# Protein C10 and a helical minibinder: variants at the interface

The target is protein C10 from *Leptopilina*.

Target sequence: MTTFSCTPESAKAILTDVLAALNAPENIQKMSVAKENSGNEMLKMMQFVFPIVTQIQMEVLRKYGFPEGREGTVQFAQLIRTLEREDSEILRLHNQVRQHFLPHIPVDTSAEASL

Starting binder, the first parent sequence: NREKEILELFKKFMRNAVKFFDENEGNEEMIEMFSEFFADFFELLSQLNLSREVRKRMKRIARRALRKHKDNPYVKQLRAQFGV

In silico complex, binder last:
Amino acid sequence: MTTFSCTPESAKAILTDVLAALNAPENIQKMSVAKENSGNEMLKMMQFVFPIVTQIQMEVLRKYGFPEGREGTVQFAQLIRTLEREDSEILRLHNQVRQHFLPHIPVDTSAEASL
Amino acid sequence: NREKEILELFKKFMRNAVKFFDENEGNEEMIEMFSEFFADFFELLSQLNLSREVRKRMKRIARRALRKHKDNPYVKQLRAQFGV
Repeated sequence: MTTFSCTPESAKAILTDVLAALNAPENIQKMSVAKENSGNEMLKMMQFVFPIVTQIQMEVLRKYGFPEGREGTVQFAQLIRTLEREDSEILRLHNQVRQHFLPHIPVDTSAEASL
Repeated sequence: NREKEILELFKKFMRNAVKFFDENEGNEEMIEMFSEFFADFFELLSQLNLSREVRKRMKRIARRALRKHKDNPYVKQLRAQFGV
């Protein structure tokens, strides 16, 4: 079993590639249709939007040697969740990925919510 | 009240999550997908720096909701991740 020794620099590069793919016009349009069908309902976002995001992540991760399919996306997500606790840039990039598939939370004062 | 609204959103989500687990019993792909989605959702909520009382209530709600499926490997991992 290969240990994934992903540096913070590699994680940032991968997240940047994921964001570029998610922000590509064809993918934005695909997600926009799914978001319309979901109506900001949490389980519908999970069912209709999240799979699109996961597929795009899977395609990007193939370039970086992660396992094929969902296993690779799960391993990447777990790795990033560990790294983001120690690196605020990784957290910021990962939150931008999260914004593509999580419903908008009705509170808008995240600066007030952080000390 | 912002924290009250977040708690109600979380309660609704967890009620729907229990229903989802019940309806998709044996569908490992769907359960895995929910677990990853929930992990990210909970992380965003944790970044809101909610009061200790609200965080305790959220953990209590999640623990109660996930207990029905405590033997599912993905639910076990999710519970361990969130300390519930």

Every structure and every outcome below is a computed prediction of interface quality, with no laboratory measurement behind it.

## Helices 1 and 2 along Met42, Phe50 and Val107

Q: Binder Phe13 lies in helix 1 and Glu32 in helix 2. How does the variant p.Phe13Tyr + p.Glu32Asp compare with the parent sequence?

A: It is predicted to be tolerated, with affinity about unchanged, and the parent sequence stays. Tyr13 still rests against target Met42, as Phe13 did. Asp32 gives up Glu32's contact with target Val74 and only grazes Arg70. The ring at 13 is kept, which may be why little changes.

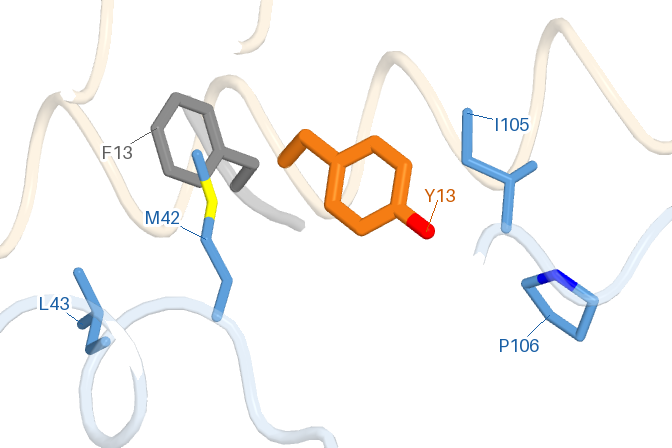
Close-up of p.Phe13Tyr, with the old side chain gray, the new one orange and target residues Met42, Leu43, Ile105 and Pro106 blue. The close-ups each come from a single predicted structure, whose polar contacts are dashed; only those that persist from model to model count as bonds in the text.

Q: Binder Gln77 sits in helix 4. What does p.Gln77Thr do?

A: The calculation finds it neutral, and the parent sequence is kept. Both Gln77 and Thr77 make only marginal contact with target Gln78, so this replacement probably has little to act on.

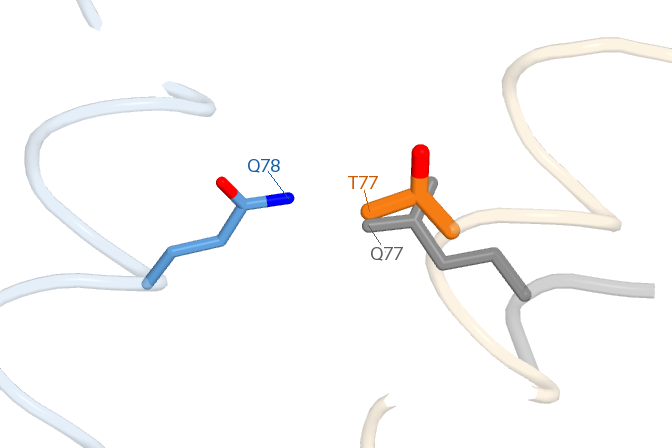
Close-up of p.Gln77Thr beside target residue Gln78.

Q: At the start of helix 1, what follows from p.Arg2Leu, which trades a charged side chain for a greasy one?

A: Affinity is expected to stay about the same, so the parent sequence stands. Arg2 lies against target Val107, and so does Leu2. Binder Asn16 loses its contact with target Leu43. Val107 is nonpolar and offers no charge to pair with, which may be why the loss of arginine's charge matters little.

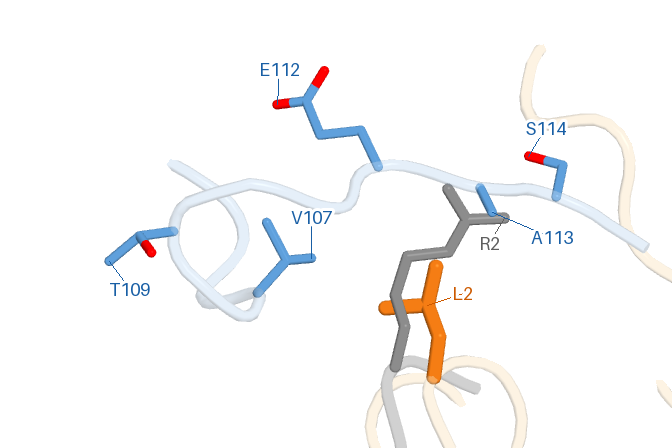
Close-up of p.Arg2Leu near target residues Val107, Thr109, Glu112, Ala113 and Ser114.

Q: Two neighbors in helix 2 change together in p.Glu36Ala + p.Phe37Tyr. Is the pair favored?

A: Neither favored nor disfavored: the model ranks it level with the parent sequence, which is retained. Glu36 has a salt bridge with target Arg81 and touches Val74; Ala36 loses both. Tyr37 keeps most of Phe37's hydrophobic contacts, though not Met42, and adds a hydrogen bond to the backbone of target Phe101. A loss at 36 may offset a gain at 37, but the pair cannot show this.

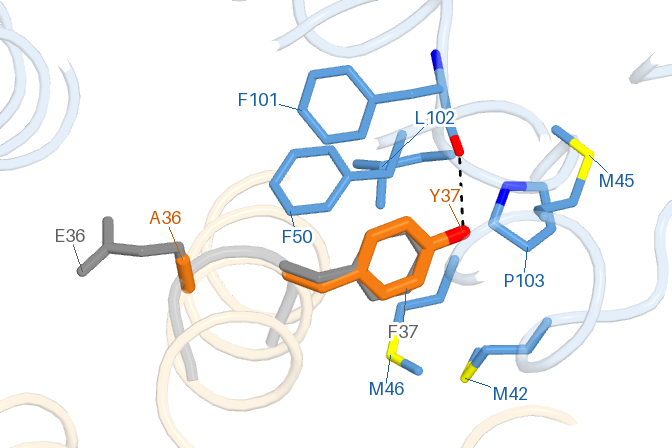
Close-up of p.Phe37Tyr + p.Glu36Ala among target residues Met42, Met45, Met46, Phe50, Phe101, Leu102 and Pro103.

Q: Helix 2 also carries p.Glu29Trp + p.Phe37Val. How does this variant fare?

A: It is expected to reduce affinity, and it is not carried forward. Trp29 still touches target Arg70 but cannot keep Glu29's salt bridge with it. Val37 holds on to Met46, Phe50 and Phe101 while losing Met42, Met45 and Leu102. A smaller side chain at 37 and a lost charge pair at 29 both fit the result; their shares are unknown.

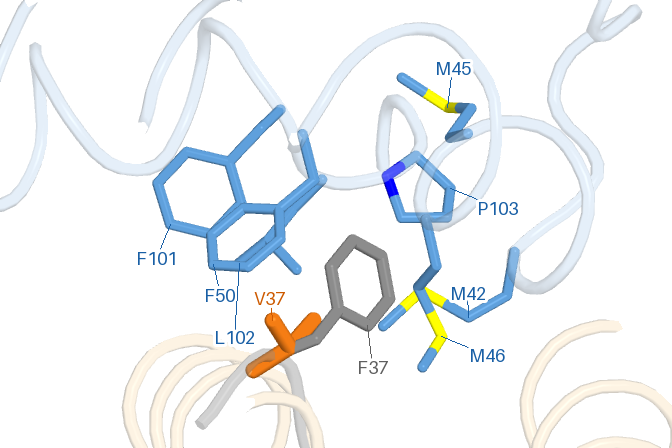
Close-up of p.Phe37Val among target residues Met42, Met45, Met46, Phe50, Phe101, Leu102 and Pro103.

## Helix 2 beside Phe50, Arg81 and Arg98

Q: Binder Met33 is in the middle of helix 2. What does p.Met33Phe change?

A: This replacement is predicted to be advantageous, and it joins the parent sequence. Met33 touches only target Phe50, whereas Phe33 reaches Phe50, Pro51, Thr54 and Arg70. The wider contact of an aromatic ring on a largely nonpolar patch is a likely reason.

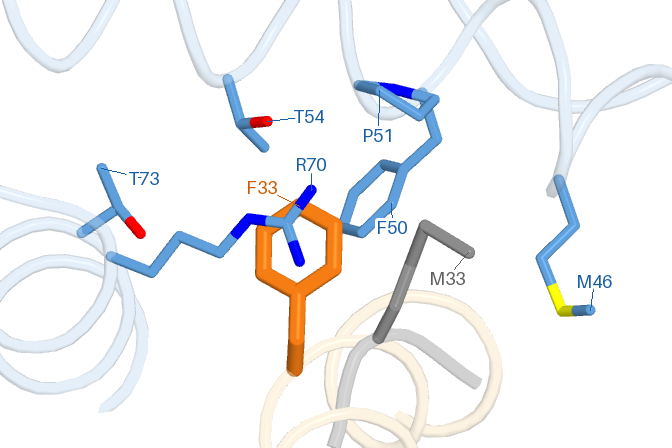
Close-up of p.Met33Phe near target residues Met46, Phe50, Pro51, Thr54, Arg70 and Thr73.

Q: Four replacements arrive together: p.Phe20Trp in helix 1, and p.Glu32Phe + p.Phe37Tyr + p.Asp40Glu in helix 2. Where does the variant land?

A: It is more likely to bind, by the model, and all four are carried forward. Trp20 extends Phe20's contact with target Met46 to Leu43 and Gln47. Phe32 lies against Arg70, and Tyr37 gains a hydrogen bond to the backbone of Phe101. Glu40 forms salt bridges with both Arg81 and Arg98, where Asp40 has only the one with Arg98. The binder's pose also shifts, so the gain belongs to the set and no single member can claim it.

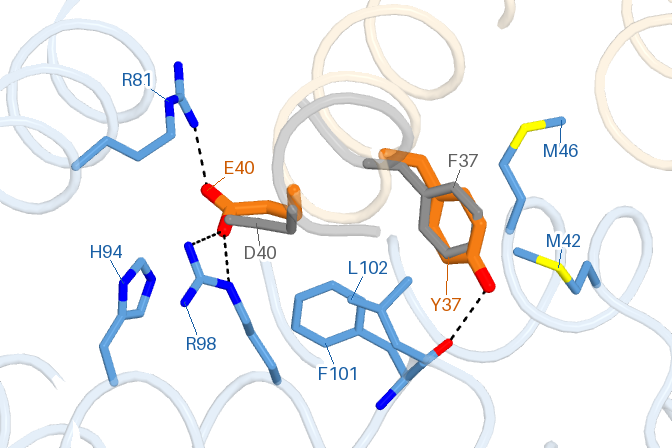
Close-up of p.Phe37Tyr + p.Asp40Glu near target residues Met42, Met46, Arg81, His94, Arg98, Phe101 and Leu102.

Q: In p.Glu40Trp + p.Gln77Leu, an acid in helix 2 becomes aromatic and a polar residue in helix 4 becomes greasy. What is the result?

A: The pair is predicted to be highly damaging, and the parent sequence stays. The model no longer finds a reliable placement for the binder, so there are no new contacts to read. In the parent sequence, Glu40 pairs with target Arg81 and Arg98, while Gln77 has only marginal contact. Loss of the negative charge at 40 is the likelier cause, though the pair does not isolate it.

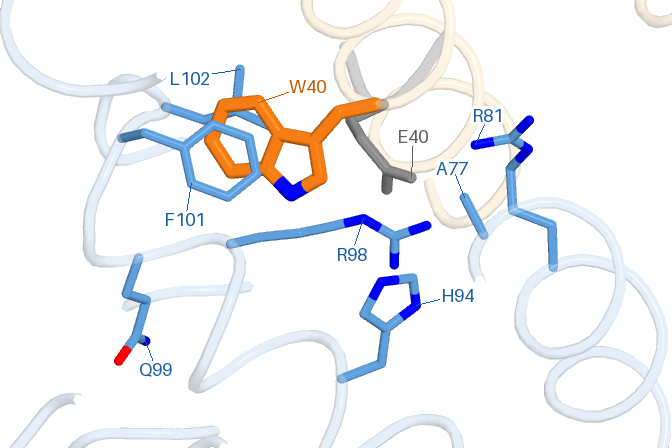
Close-up of p.Glu40Trp, laid onto the earlier design's pose, with target residues Ala77, Arg81, His94, Arg98, Gln99, Phe101 and Leu102.

Q: What happens with p.Phe33Gly + p.Glu43Arg + p.Leu44Arg in helix 2 and p.Gln81Val in helix 4?

A: The calculation strongly disfavors the variant, again without a dependable pose, and it is dropped. Four parent contacts are at stake: Phe33 on target Phe50, Pro51 and Thr54; Glu43's salt bridge with Arg85; Leu44 on Arg98, Leu102 and Ile105; and Gln81's hydrogen bond to Arg81. Removing a ring and adding two positive charges near target arginines plausibly hurts, but the blame cannot be divided.

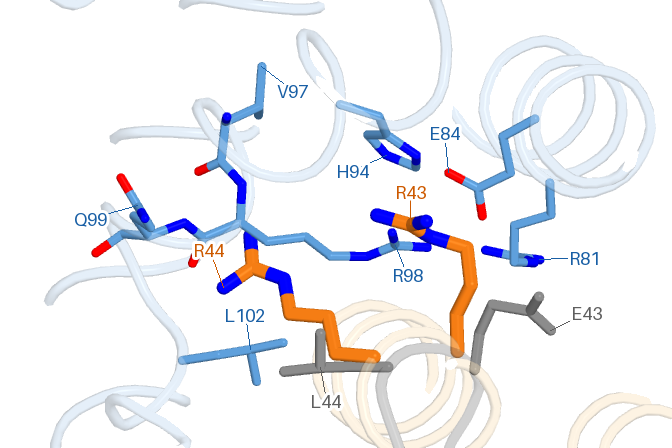
Close-up of p.Leu44Arg + p.Glu43Arg, laid onto the earlier design's pose, with target residues Arg81, Glu84, His94, Val97, Arg98, Gln99 and Leu102.

## Helix 1 against Met42 and Leu43

Q: How does p.Phe13Leu + p.Glu28Ile, one replacement in helix 1 and one in helix 2, compare?

A: It is tolerated, with no clear change in predicted affinity, and the parent sequence remains. Leu13 keeps the contact with target Met42. Ile28 loses Glu28's salt bridge with Arg70 and touches nothing steadily. Binder Phe38 gains contacts with Met42, Leu43 and Met46, which may compensate.

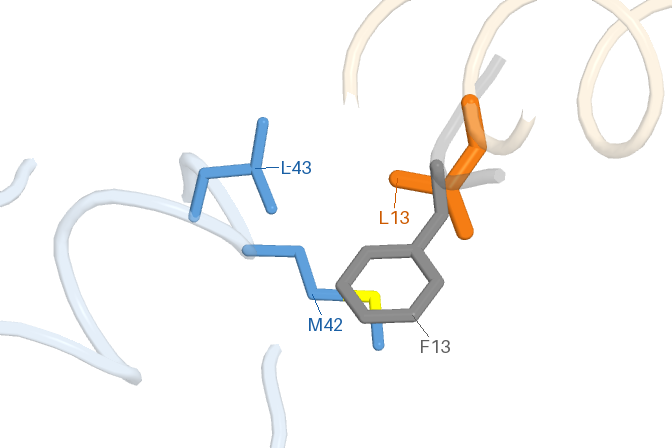
Close-up of p.Phe13Leu near target residues Met42 and Leu43.

Q: Two loop positions change in p.Asn1Ser + p.Lys70Arg. Does the model respond?

A: Hardly: the variant ranks level with the parent sequence, which is kept. Neither position has steady contact with the target before or after. Both replacements are also mild, lysine to arginine preserving the positive charge.

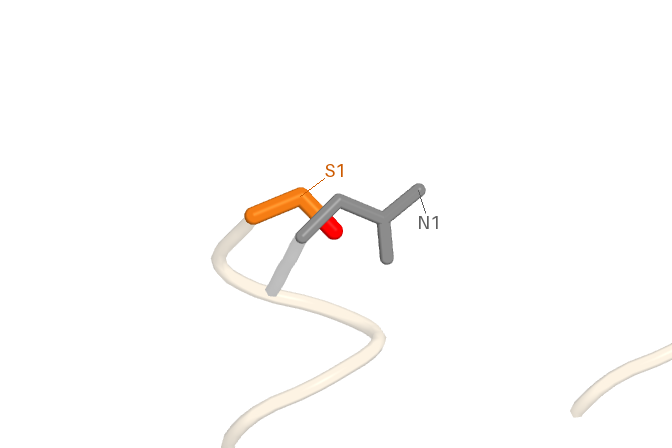
Close-up of p.Asn1Ser, with no target residue close enough to be drawn.

Q: What comes of p.Leu9Lys in helix 1 combined with p.Phe34Trp in helix 2?

A: The pair is expected to enhance affinity and becomes part of the parent sequence. Lys9 gives up Leu9's contact with target Met42, while Trp34 stays against Met46 as Phe34 did. Elsewhere, binder Phe13 and Phe38 reach Leu43, and Tyr37 adds a hydrogen bond to the backbone of Met42. These neighboring gains may explain the improvement, but the two replacements are not separated.

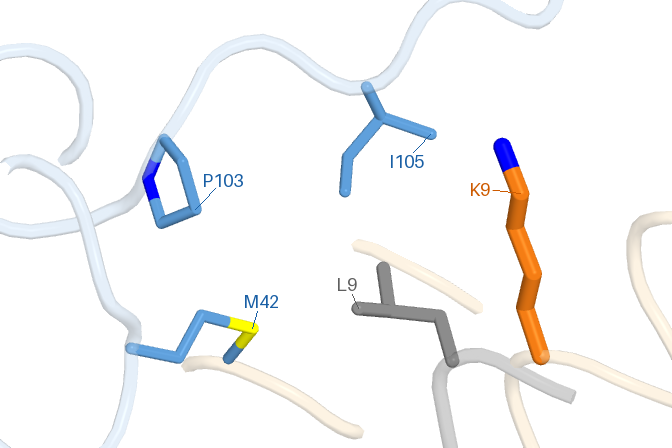
Close-up of p.Leu9Lys near target residues Met42, Pro103 and Ile105.

## Helix 2 and its surroundings near Arg81, Arg85 and Arg98

Q: Next is p.Phe13Tyr + p.Ala39Asn + p.Phe41Leu + p.Glu43His, with position 13 in helix 1 and the rest in helix 2. Is it favored?

A: No, it is disfavored by the calculation and goes no further. Tyr13 exchanges target Leu43 for Ile105, and Asn39 gains Arg81. Leu41 loses Phe41's contact with Met42. His43 keeps Arg81 but loses contact with Arg98 and the salt bridge with Arg85. The lost acid and the smaller side chain at 41 are both plausible contributors.

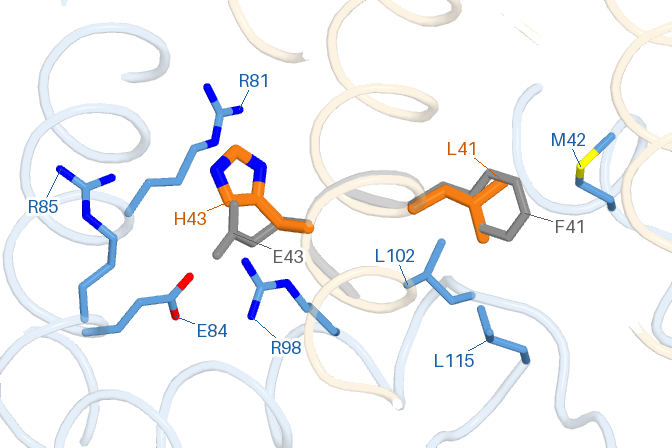
Close-up of p.Glu43His + p.Phe41Leu near target residues Met42, Arg81, Glu84, Arg85, Arg98, Leu102 and Leu115.

Q: Binder Val54 is in helix 3. What does the bulkier p.Val54Phe do?

A: It is predicted to be severely damaging, so valine stays. Neither side chain has steady contact with the target. Tyr37 loses its hydrogen bond to the backbone of Met42 and Phe38 loses Leu43, but these changes hardly account for so large a drop. The added bulk may disturb the binder itself; the contacts cannot confirm it.

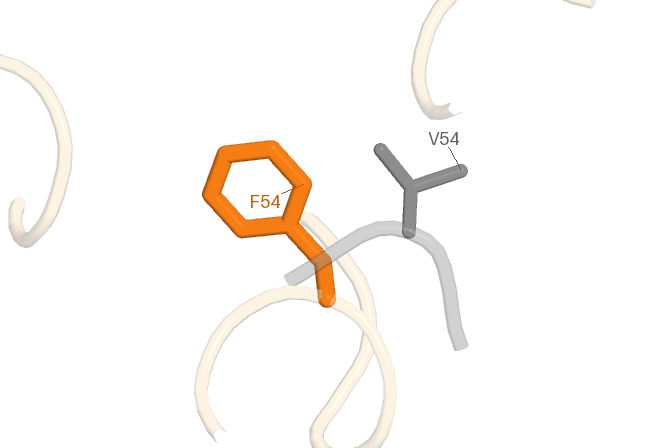
Close-up of p.Val54Phe, with no target residue close enough to be drawn.

Q: How does the helix 2 pair p.Phe32Gln + p.Glu43Asp perform?

A: It is much less likely to bind, by the model, and is not adopted. Phe32 rests against target Arg70 and Val74; Gln32 only grazes Arg70. Asp43 swaps the salt bridge with Arg85 for one with Arg98, so charge pairing survives there. Losing the nonpolar ring at 32 may weigh more, though the pair leaves this open.

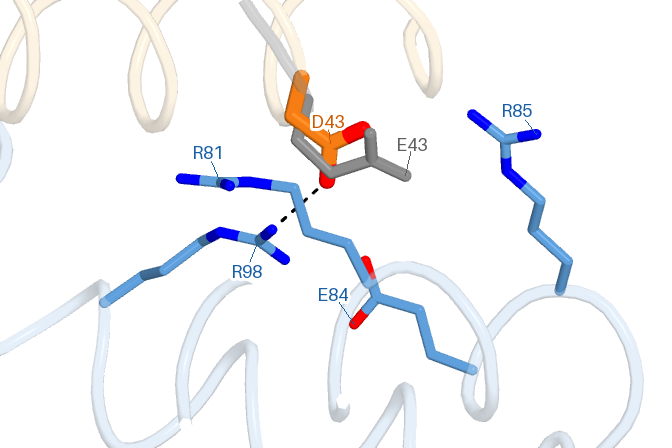
Close-up of p.Glu43Asp near target residues Arg81, Glu84, Arg85 and Arg98.

Q: Position 40 in helix 2 changes alone in p.Glu40Lys. What does the reversed charge do?

A: It is expected to reduce affinity sharply, and the parent sequence keeps its glutamate. Glu40 has salt bridges with target Arg81 and Arg98; with Lys40 the model finds no trustworthy pose. Positive charge facing two arginines is a likely reason, and here no other replacement shares the blame.

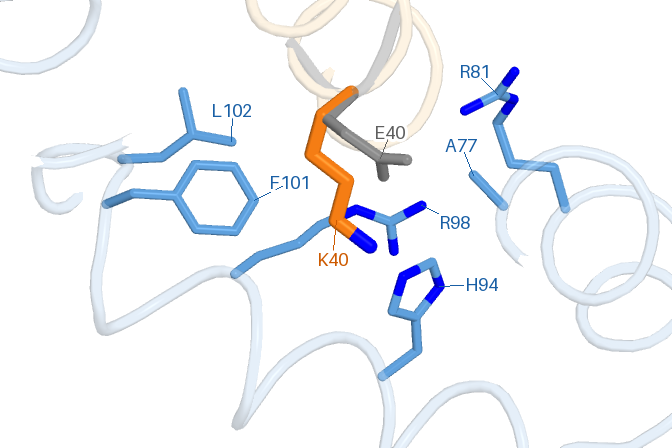
Close-up of p.Glu40Lys, laid onto the earlier design's pose, with target residues Ala77, Arg81, His94, Arg98, Phe101 and Leu102.

Q: Charge also reverses at the end of helix 1 in p.Asp22Lys. Does it matter?

A: Little, by the calculation: the variant is tolerated, and the parent sequence is unchanged. Neither Asp22 nor Lys22 has steady contact with the target, so the new charge probably has no close partner or rival there.

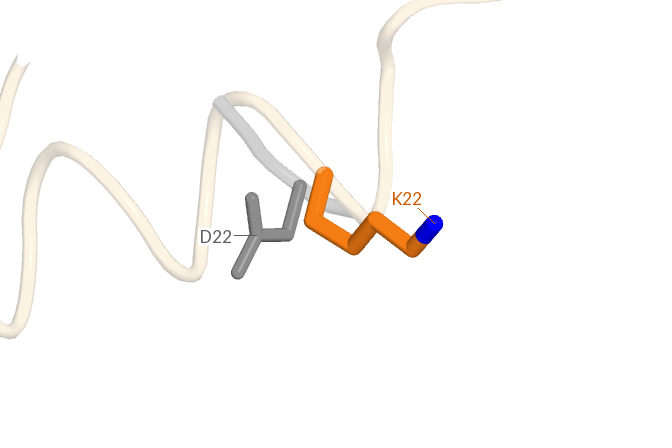
Close-up of p.Asp22Lys, with no target residue close enough to be drawn.

## The final sequence

The overall best is the parent sequence that took in Lys9, Trp20, Phe32, Phe33, Trp34, Tyr37 and Glu40. It is predicted to be far better than the starting binder.

Final binder: NREKEILEKFKKFMRNAVKWFDENEGNEEMIFFWSEYFAEFFELLSQLNLSREVRKRMKRIARRALRKHKDNPYVKQLRAQFGV

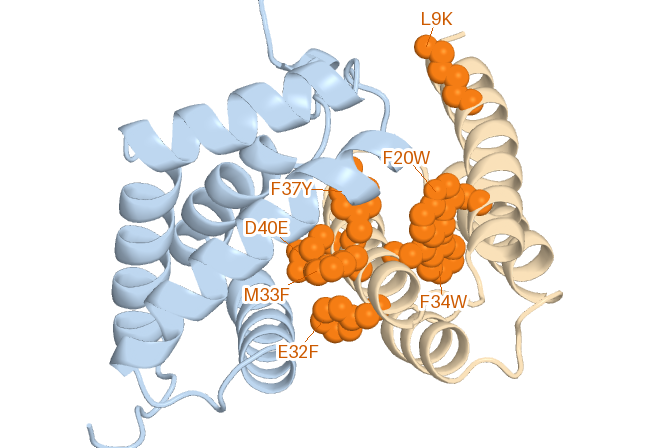
The whole final complex, with the target pale blue, the binder pale orange and the side chains that differ from the start shown as orange spheres.

## What this target wants from a binder

The predictions favor a helix 2 that combines aromatic side chains with well-placed acids. Position 33 gives the clearest hydrophobic lesson: phenylalanine alone improves on methionine, across target Phe50, Pro51 and Thr54. Position 37 appears to suit a large aromatic; tyrosine is in an improved set, while valine is in a weaker pair. Aromatics at 20, 32 and 34 also belong to improved sets, so their separate worth is unproven.

Position 40 calls for an acid facing target Arg81 and Arg98. Lysine alone is predicted to be ruinous there, and tryptophan fails in company. Glutamate looks preferable at 43, near Arg81, Arg85 and Arg98, but arginine, histidine and aspartate were each tried only alongside other replacements. Acids are not needed everywhere: losing one at 28 or 36 is tolerated within pairs.

Position 13 accepts tyrosine or leucine in neutral pairs, and position 2 accepts leucine. Positions with little or no target contact, such as 22, often tolerate change, yet Val54 warns against assuming so: phenylalanine there is strongly disfavored. The model's advice is to keep the aromatic surface broad, keep positive charge away from the target's arginines, and avoid added bulk at 54.